# Fitting a minibinder to an SDR family oxidoreductase

A tyrosine, part of the family's signature Tyr-x-x-x-Lys motif, was the landmark of the site on this target, a bacterial SDR family oxidoreductase. The binder was a three-helix protein of 66 residues.

Target sequence: MSLTGKVAVITGGGTGIGFGIASVLSGRGMRVVLAQKGVAVAERALAEAPHIEGIALEVDIASRASVDAMVGVACAAFGRIDLLVNNASLTGPAAVSSFLDCSEAQLDEIVDVNLKGTFHCSQAVARRMVAAGHGGSIVHIASVGAFAAQELASVYCATKAAQASLAQSMALELAPHGIRVNAVAPGDIYTPANAAIVSDLASAGATGKYLRTTPLGRRGTPEDIGHAVAFLASDEASFVTGTTLTVDGGFLSY

Starting binder: ETFLERIIRILKEKYEAAPEDDKKKKERILDIMFTFLFVFNGGDESPDDNMTDEDLDKLINKLIAS

Co-folded model of the target and the binder:
């Protein structure tokens, strides 16, 4: 699978799953743009991984103007964009609320980042791909939450389902331009930031009422997601468009 | 300390402080930990911003009560 010399933009690429994707794509010979709200995070990530050929750019995906500026700089730096990975999403307390207590402001913020932000980046990059005439690939990072409910995360899960649906619509409309569009739905993925949480849950003897065993017997890694993205972006996936690939170690299979 | 680590520290303190026989409250706190793990696992981790520990404490108490 040759991705050598191609250019990827990864939103939220400076940490966690996003950085794991960037690392795998770089190992496949891609140049990467780590598009990050709070760009210092992505700059530190690149400084600590000098083997990655890339740049860090500031972006707020909820702002169309910010997205247009970021895409413009990425094109100026590398001359083309071959892959967009929509990985950035709203995290933390802003994304968590009971259904009954979710405020209008919280609803708006989750939708603005996860759905509209995906749309802003996708539209800006797809327009560049169409104008350049070389085709491309777009991958949305959804979640198993697109397909299975999680308590306290109703709007978050809805936006992840919307990403999967948007991939289908984009795949249909962009196919005449040689642009393939797919989604990846990660399951339970280990990151250094969340390792202690899992240990605390296990020590309490509590998987909670919603925690499932991952049938493959381990947590996924950011690199597991990166390998799926690399496949979807490659010529070996040339007949794959409009689908959501669950990368969850069997989390959803029961 | 990352933002996620702050959140989990506060949740862990509330778990330890909850009465041992209040199984509903203890289970609710663990479900909230899992939800934050799940949500952060699905996207990038944002830098700490405007929320103080007091703001997080209020939010977490509200989630426990709901």
């Amino acid at each position: 699978m040759s991705l050598t010399g191609k250019v990827a933009v990864i939103t939220g690429g400076g940490t966690g799953i996003g950085f794991g994707i960037a690392s795998v794509l770089s190992g496949r010979g891609m140049r990467v743009v780590l598009a990050q709200k709070g760009v210092a995070v992505a700059e530190r990530a690149l400084a600590e991984a000098p083997h990655i050929e890339g740049i860090a750019l500031e972006v707020d995906i909820a702002s169309r103007a910010s997205v247009d500026a970021m895409v413009g700089v990425a094109c100026a730096a590398f001359g083309r964009i071959d892959l967009l990975v929509n990985n950035a999403s709203l995290t933390g307390p802003a994304a968590v609320s009971s259904f009954l207590d979710c405020s209008e402001a919280q609803l708006d913020e989750i939708v603005d980042v996860n759905l509209k932000g995906t749309f802003h980046c996708s539209q800006a990059v797809a327009r560049r791909m169409v104008a350049a005439g070389h085709g491309g690939s777009i991958v949305h990072i959804a979640s198993v939450g697109a397909f299975a409910a999680q308590e306290l995360a109703s709007v978050y899960c809805a936006t992840k389902a919307a990403q999967a649906s948007l991939a289908q619509s984009m795949a249909l409309e962009l196919a005449p331009h040689g642009i393939r569009v797919n989604a990846v739905a990660p399951g339970d993925i280990y990151t250094p930031a969340n390792a202690a949480i899992v240990s605390d849950l296990a020590s309490a003897g509590a998987t909670g009422k919603y925690l499932r065993t991952t049938p493959l017997g381990r947590r996924g890694t950011p690199e597991d997601i990166g390998h799926a993205v690399a496949f979807l972006a490659s010529d070996e996936a040339s007949f794959v468009t409009g689908t959501t690939l669950t990368v969850d170690g069997g989390f959803l299979s029961y | 300390e990352t933002f996620l680590e702050r959140i989990i520290r506060i949740l862990k303190e509330k778990y330890e402080a909850a009465p041992e026989d209040d199984k509903k409250k203890k289970e609710r706190i663990l479900d909230i930990m899992f939800t934050f793990l799940f949500v952060f696992n699905g996207g990038d981790e944002s830098p700490d911003d405007n929320m103080t520990d007091e703001d997080l404490d209020k939010l977490i108490n509200k989630l426990i009560a709901s």

All structures and effects on binding described here were predicted by computation, not measured in a laboratory. Mutations were always in the binder, and each mutant was made from and compared with the best design so far, called the incumbent.

## 1. Phe36His

Phe36, on helix 2, lay against target Gly92, Pro93 and Val96. The predicted change in binding for Phe36His was negligible, and the start remained the incumbent. Histidine lost Pro93 but kept the other two, suggesting that a smaller, more polar ring could cover this patch.

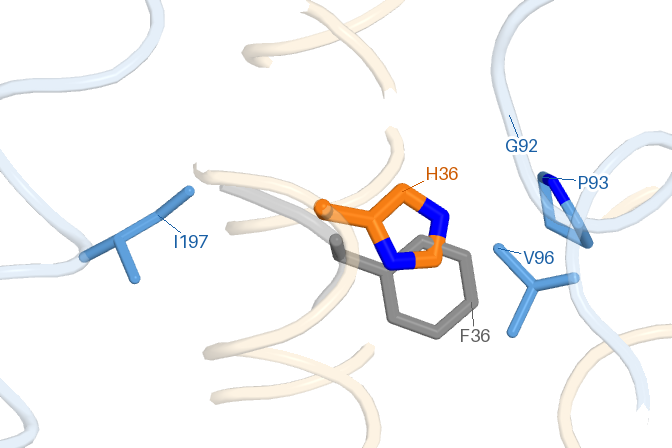
Phe36His near target Gly92, Pro93 and Val96, with the old side chain gray, the new one orange and target residues blue. Here and below, any dashes link polar atoms that lie close in one sampled model; the discussion ignores those that don't recur across predictions.

## 2. Phe3Leu/Asp44Gln

Phe3, on helix 1, touched target Pro93, while loop residue Asp44 touched target Gly12 and hydrogen-bonded to Gln36 and Thr91. Predicted binding by this mutant resembled the incumbent's, so neither mutation was kept. Leucine preserved the nonpolar contact with Pro93. Glutamine exchanged the aspartate's partners for target Ala88, so those hydrogen bonds may have mattered little.

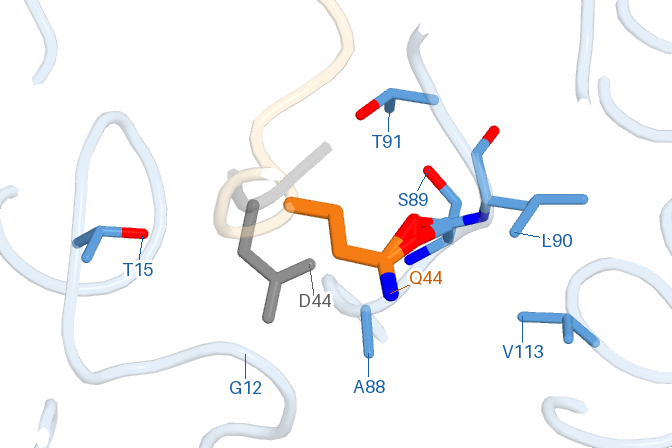
Asp44Gln near target Gly12, Ala88 and Thr91.

## 3. Phe34Ala

Phe34, on helix 2, sat among target Gln150, Leu201, Tyr210 and Leu211. Modelling Phe34Ala suggested far better binding, and it became the incumbent. Alanine touched only Tyr210, while binder Phe38 gained target Ala153 and Tyr156. The bulky ring had probably kept the helix from seating well: a residue can make many contacts and still be in the way.

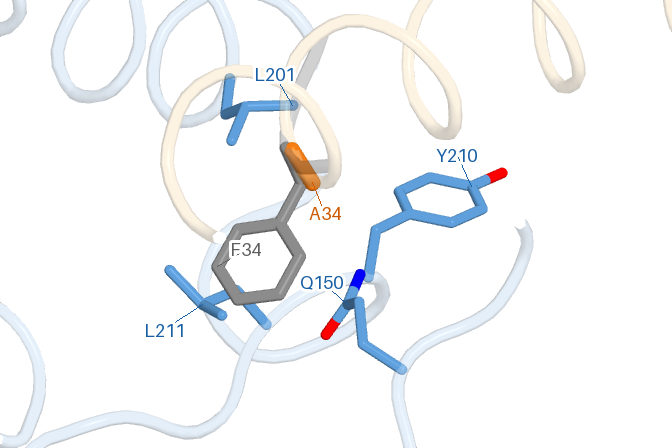
Phe34Ala among target Gln150, Leu201, Tyr210 and Leu211.

## 4. Glu27Gln/Ile32Met

On helix 2, Glu27 formed a salt bridge with target Lys209, and Ile32 grazed target Leu152. Computed binding strength seemed far lower than for the incumbent, and the pair was dropped. Gln27 hydrogen-bonded to target Tyr210 instead, while Met32 remained peripheral. Losing the charge pair may have hurt, but neither mutation was tried alone.

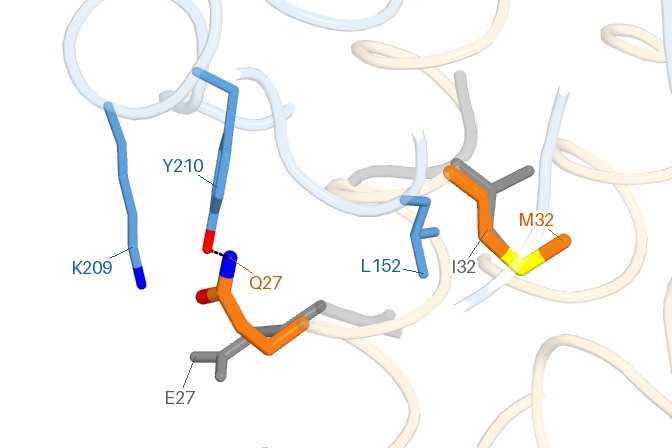
Glu27Gln/Ile32Met with target Leu152, Lys209 and Tyr210.

## 5. Glu45Asp

Loop residue Glu45 brushed target Thr15, Gln36, Lys37, Ala88 and Ser89. The modelled change in binding was essentially nil, and the incumbent stayed. Asp45 rested on target Ala193, and binder Val39 and Asp44 gained hydrogen bonds, apparently a rearrangement without net benefit.

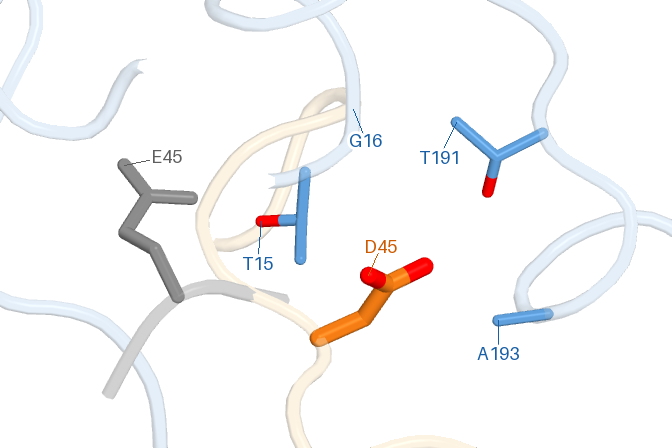
Glu45Asp near target Thr15, Thr191 and Ala193, with the old binder laid onto the new pose.

## 6. Val39Trp

Val39, on helix 2, nestled against target Val96 and Tyr156, the landmark tyrosine. Predicted binding by Val39Trp trailed far behind the incumbent's, so valine stayed. The mutant could not be placed reliably on the target. The large indole probably did not fit a space suited to valine.

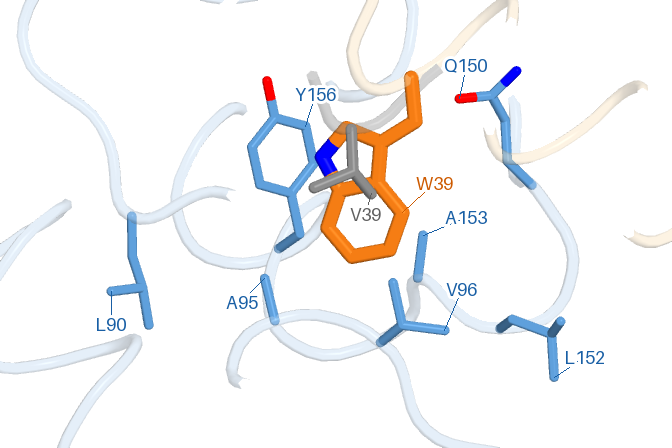
Val39Trp among target Val96, Leu152, Ala153 and Tyr156.

## 7. Glu27Ile/Asp31Leu

Glu27 paired with target Lys209. Asp31, a turn along helix 2, touched target Tyr210 and lay near the like-charged Glu151. Modelling suggested much poorer binding, and both mutations were discarded. No dependable pose emerged to explain this, although two greasy side chains may have been ill suited to such charged neighbours.

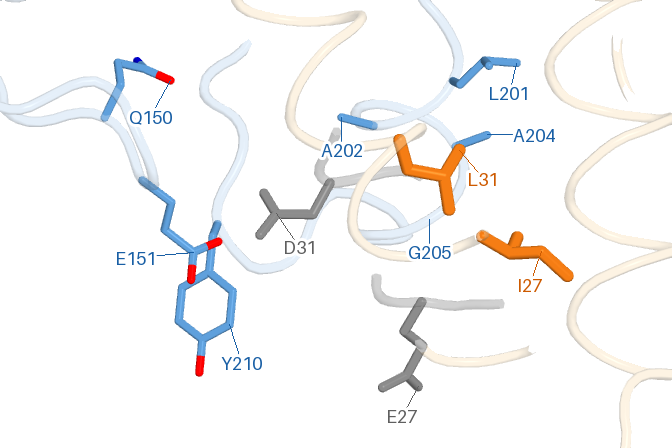
Glu27Ile/Asp31Leu near target Glu151, Leu201 and Tyr210.

## 8. Phe40Pro

Phe40, at the end of helix 2, covered target Thr91 and Gly92. Expected binding strength was far below the incumbent's, and phenylalanine was retained. The mutant's placement was uncertain. Proline lacks both the aromatic ring and a backbone amide hydrogen, so it may have cost packing and distorted the helix end.

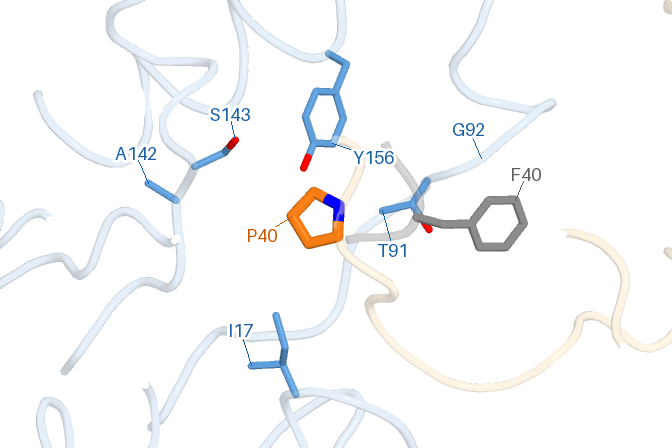
Phe40Pro near target Thr91, Gly92 and Tyr156.

## 9. Asp44His

In the incumbent, loop residue Asp44 only skimmed target Thr15. The predicted change for Asp44His was a decrease in binding, so aspartate stayed. His44 made a backbone hydrogen bond to target Gln36, but binder Phe38 traded target Ala153 and Tyr156 for Val144. The loop change may have shifted helix 2 unfavorably.

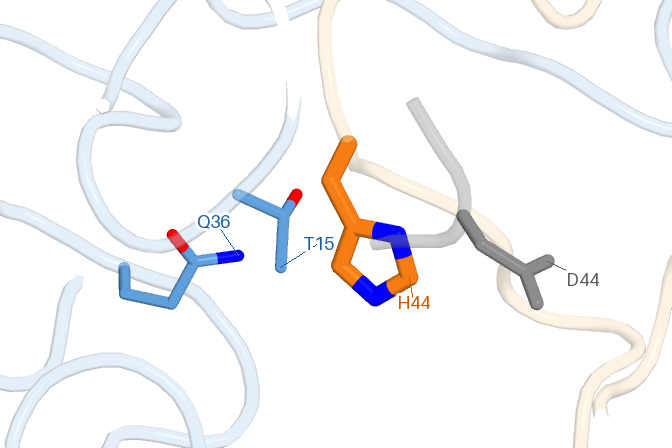
Asp44His with target Thr15 and Gln36, the old binder overlaid on the new pose.

## 10. Phe3Pro/Leu63Gly

Phe3 rested on target Pro93, and Leu63, on helix 3, on target Val96. Computed binding by this mutant fell far short of the incumbent's, and it was set aside. Neither new residue held a stable target contact, and binder Leu4, Phe36 and Leu37 each lost some packing. Both mutations removed nonpolar surface and could have weakened a helix, so either might have been responsible.

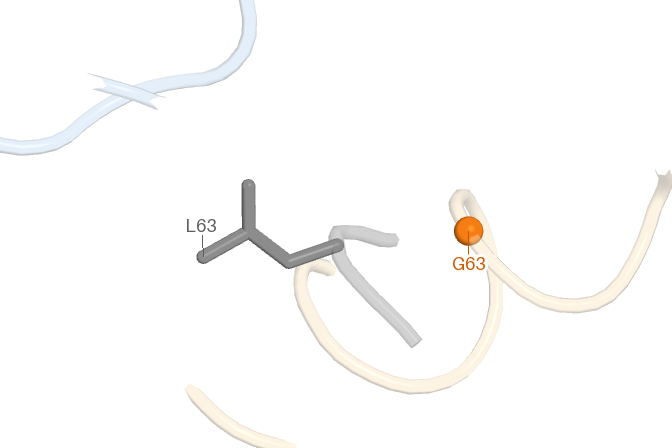
Leu63Gly, with the old binder laid onto the new pose and no target residue close enough to draw.

## 11. Asp31Gln

Asp31 leaned on target Tyr210, with its negative charge close to target Glu151. Modelling Asp31Gln suggested better binding, and it joined Phe34Ala in the incumbent. Gln31 lay against both target residues, although binder Glu27 lost its salt bridge. The neutral amide probably relieved charge repulsion while keeping the position polar.

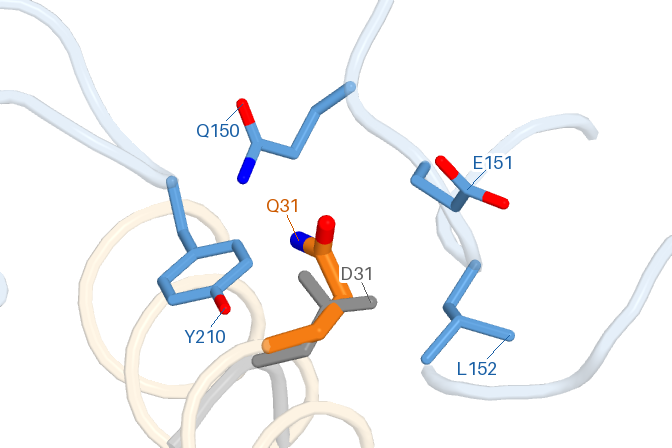
Asp31Gln beside target Glu151 and Tyr210.

## 12. Thr35Met

Thr35, on helix 2, touched target Val96, Gln150 and Leu152 and hydrogen-bonded to the backbone of Glu151. Predicted binding strength seemed lower than for the incumbent, so threonine stayed. Methionine reached target Val96, Leu152 and Ala153 but had no hydroxyl for the hydrogen bond, a likely source of the loss.

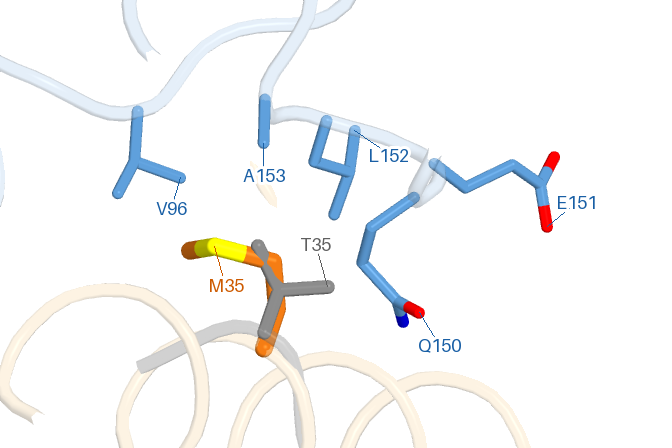
Thr35Met among target Val96, Gln150, Glu151 and Leu152.

## 13. Phe36Leu

Phe36 covered target Gly92, Pro93 and Val96. The computed change in binding for Phe36Leu was negligible, and the incumbent stood. Leucine kept the same partners. Together with the histidine mutant, this suggested that the patch needed covering but did not require an aromatic ring.

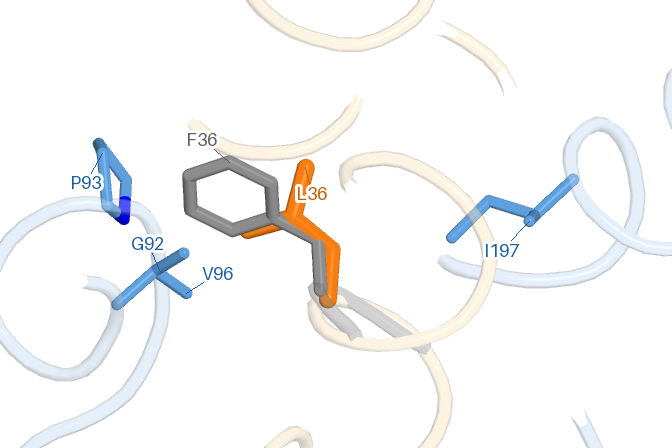
Phe36Leu against target Gly92, Pro93 and Val96.

## 14. Glu5Gln/Gly43Asn

Glu5, on helix 1, lightly touched target Pro192 and Ala193, and loop residue Gly43 just reached target Ser89 and Thr91. Predicted binding by this mutant surpassed the incumbent's, and both mutations were carried forward. Binder Gln5 and Thr2 settled against Ala193, while Asn43 made only glancing contact with target Ile17, Gly18, Asn87 and Thr91. Closer packing at Ala193 may have helped, but neither mutation could be credited alone.

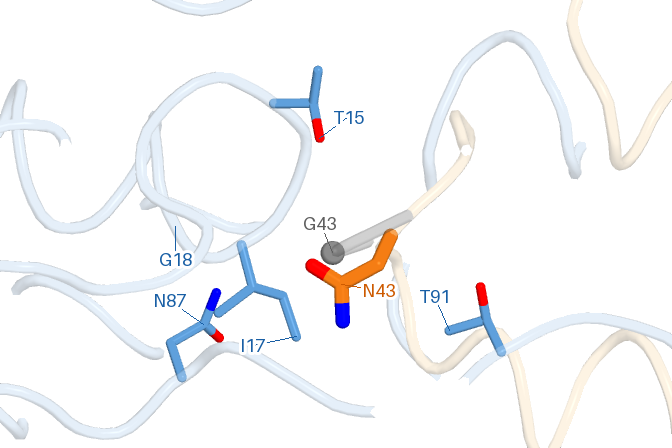
Gly43Asn near target Ile17, Gly18, Asn87 and Thr91.

## 15. Ile7Lys

Ile7, on helix 1, sat against target Pro93. Modelling Ile7Lys suggested poorer binding, and isoleucine was kept. Lysine still reached Pro93, but binder Thr2 lost target Ala193 and binder Phe38 lost target Val144. A flexible, charged chain was probably an inferior partner for the nonpolar proline ring.

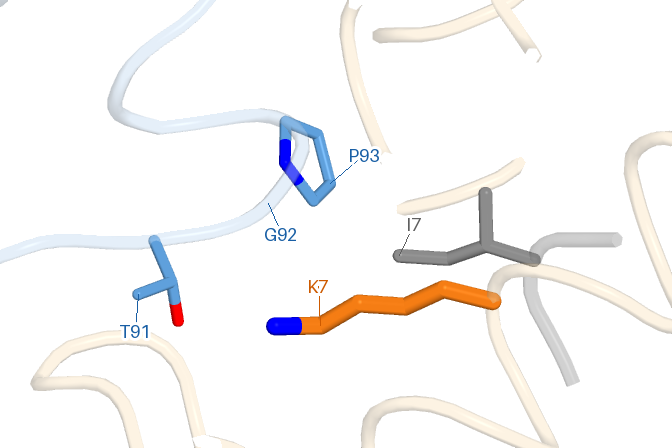
Ile7Lys beside target Thr91, Gly92 and Pro93.

## 16. Gln31Arg/Ala34Gly

On helix 2, Gln31 touched target Glu151 and Tyr210, and Ala34 also met Tyr210. Modelled binding strength appeared lower than for the incumbent, and the pair was rejected. Arg31 added a salt bridge to Glu151, while Gly34 scarcely reached the target. Glycine's lost packing and poor helix propensity may have outweighed the new charge pair, though arginine's own effect was not isolated.

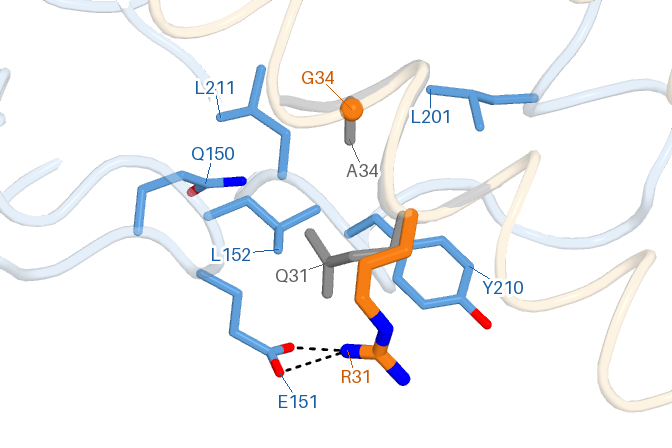
Gln31Arg/Ala34Gly with target Gln150, Glu151, Leu201 and Tyr210.

## The best design and what the target favored

The best design was mutant 14, carrying Glu5Gln/Asp31Gln/Phe34Ala/Gly43Asn. It was predicted to bind far better than the start, with a confidently modelled interface.

Final binder: ETFLQRIIRILKEKYEAAPEDDKKKKERILQIMATFLFVFNGNDESPDDNMTDEDLDKLINKLIAS

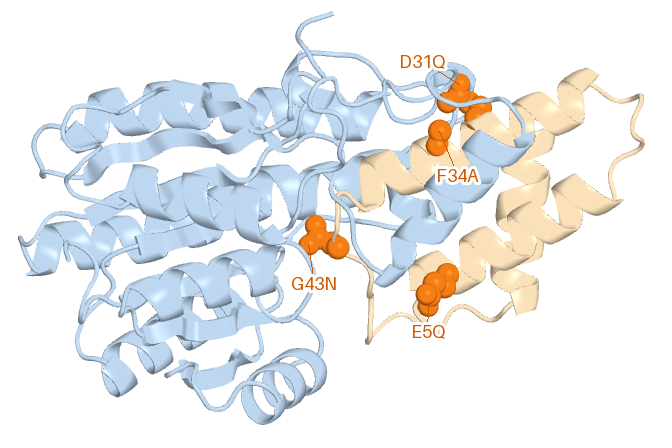
The whole final complex, with the target pale blue, the binder pale orange and side chains that differ from the start as orange spheres.

Binder helix 2 carried the core of the interface. The predictions favored a small alanine at position 34 against target Tyr210, a neutral glutamine at 31 beside target Glu151, a hydrogen-bonding threonine at 35 and a compact valine at 39 against target Tyr156. Phenylalanine was preferred to proline at 40, while position 36 accepted phenylalanine, leucine or histidine. Binder Leu37 and Phe38 also packed extensively, though neither was varied.

On the flanks, the predictions favored nonpolar side chains at binder position 7, and probably at 3 and 63, over target Pro93 and Val96. Binder Gln5 and Asn43 were favored as a pair.

They argued against bulky rings at binder positions 34 and 39, methionine at 35, lysine at 7, histidine at 44, and probably proline or glycine within helices. Both mutants that replaced binder Glu27 fared far worse, but each carried another mutation and the best design lacked that salt bridge, so keeping the glutamate was only a precaution.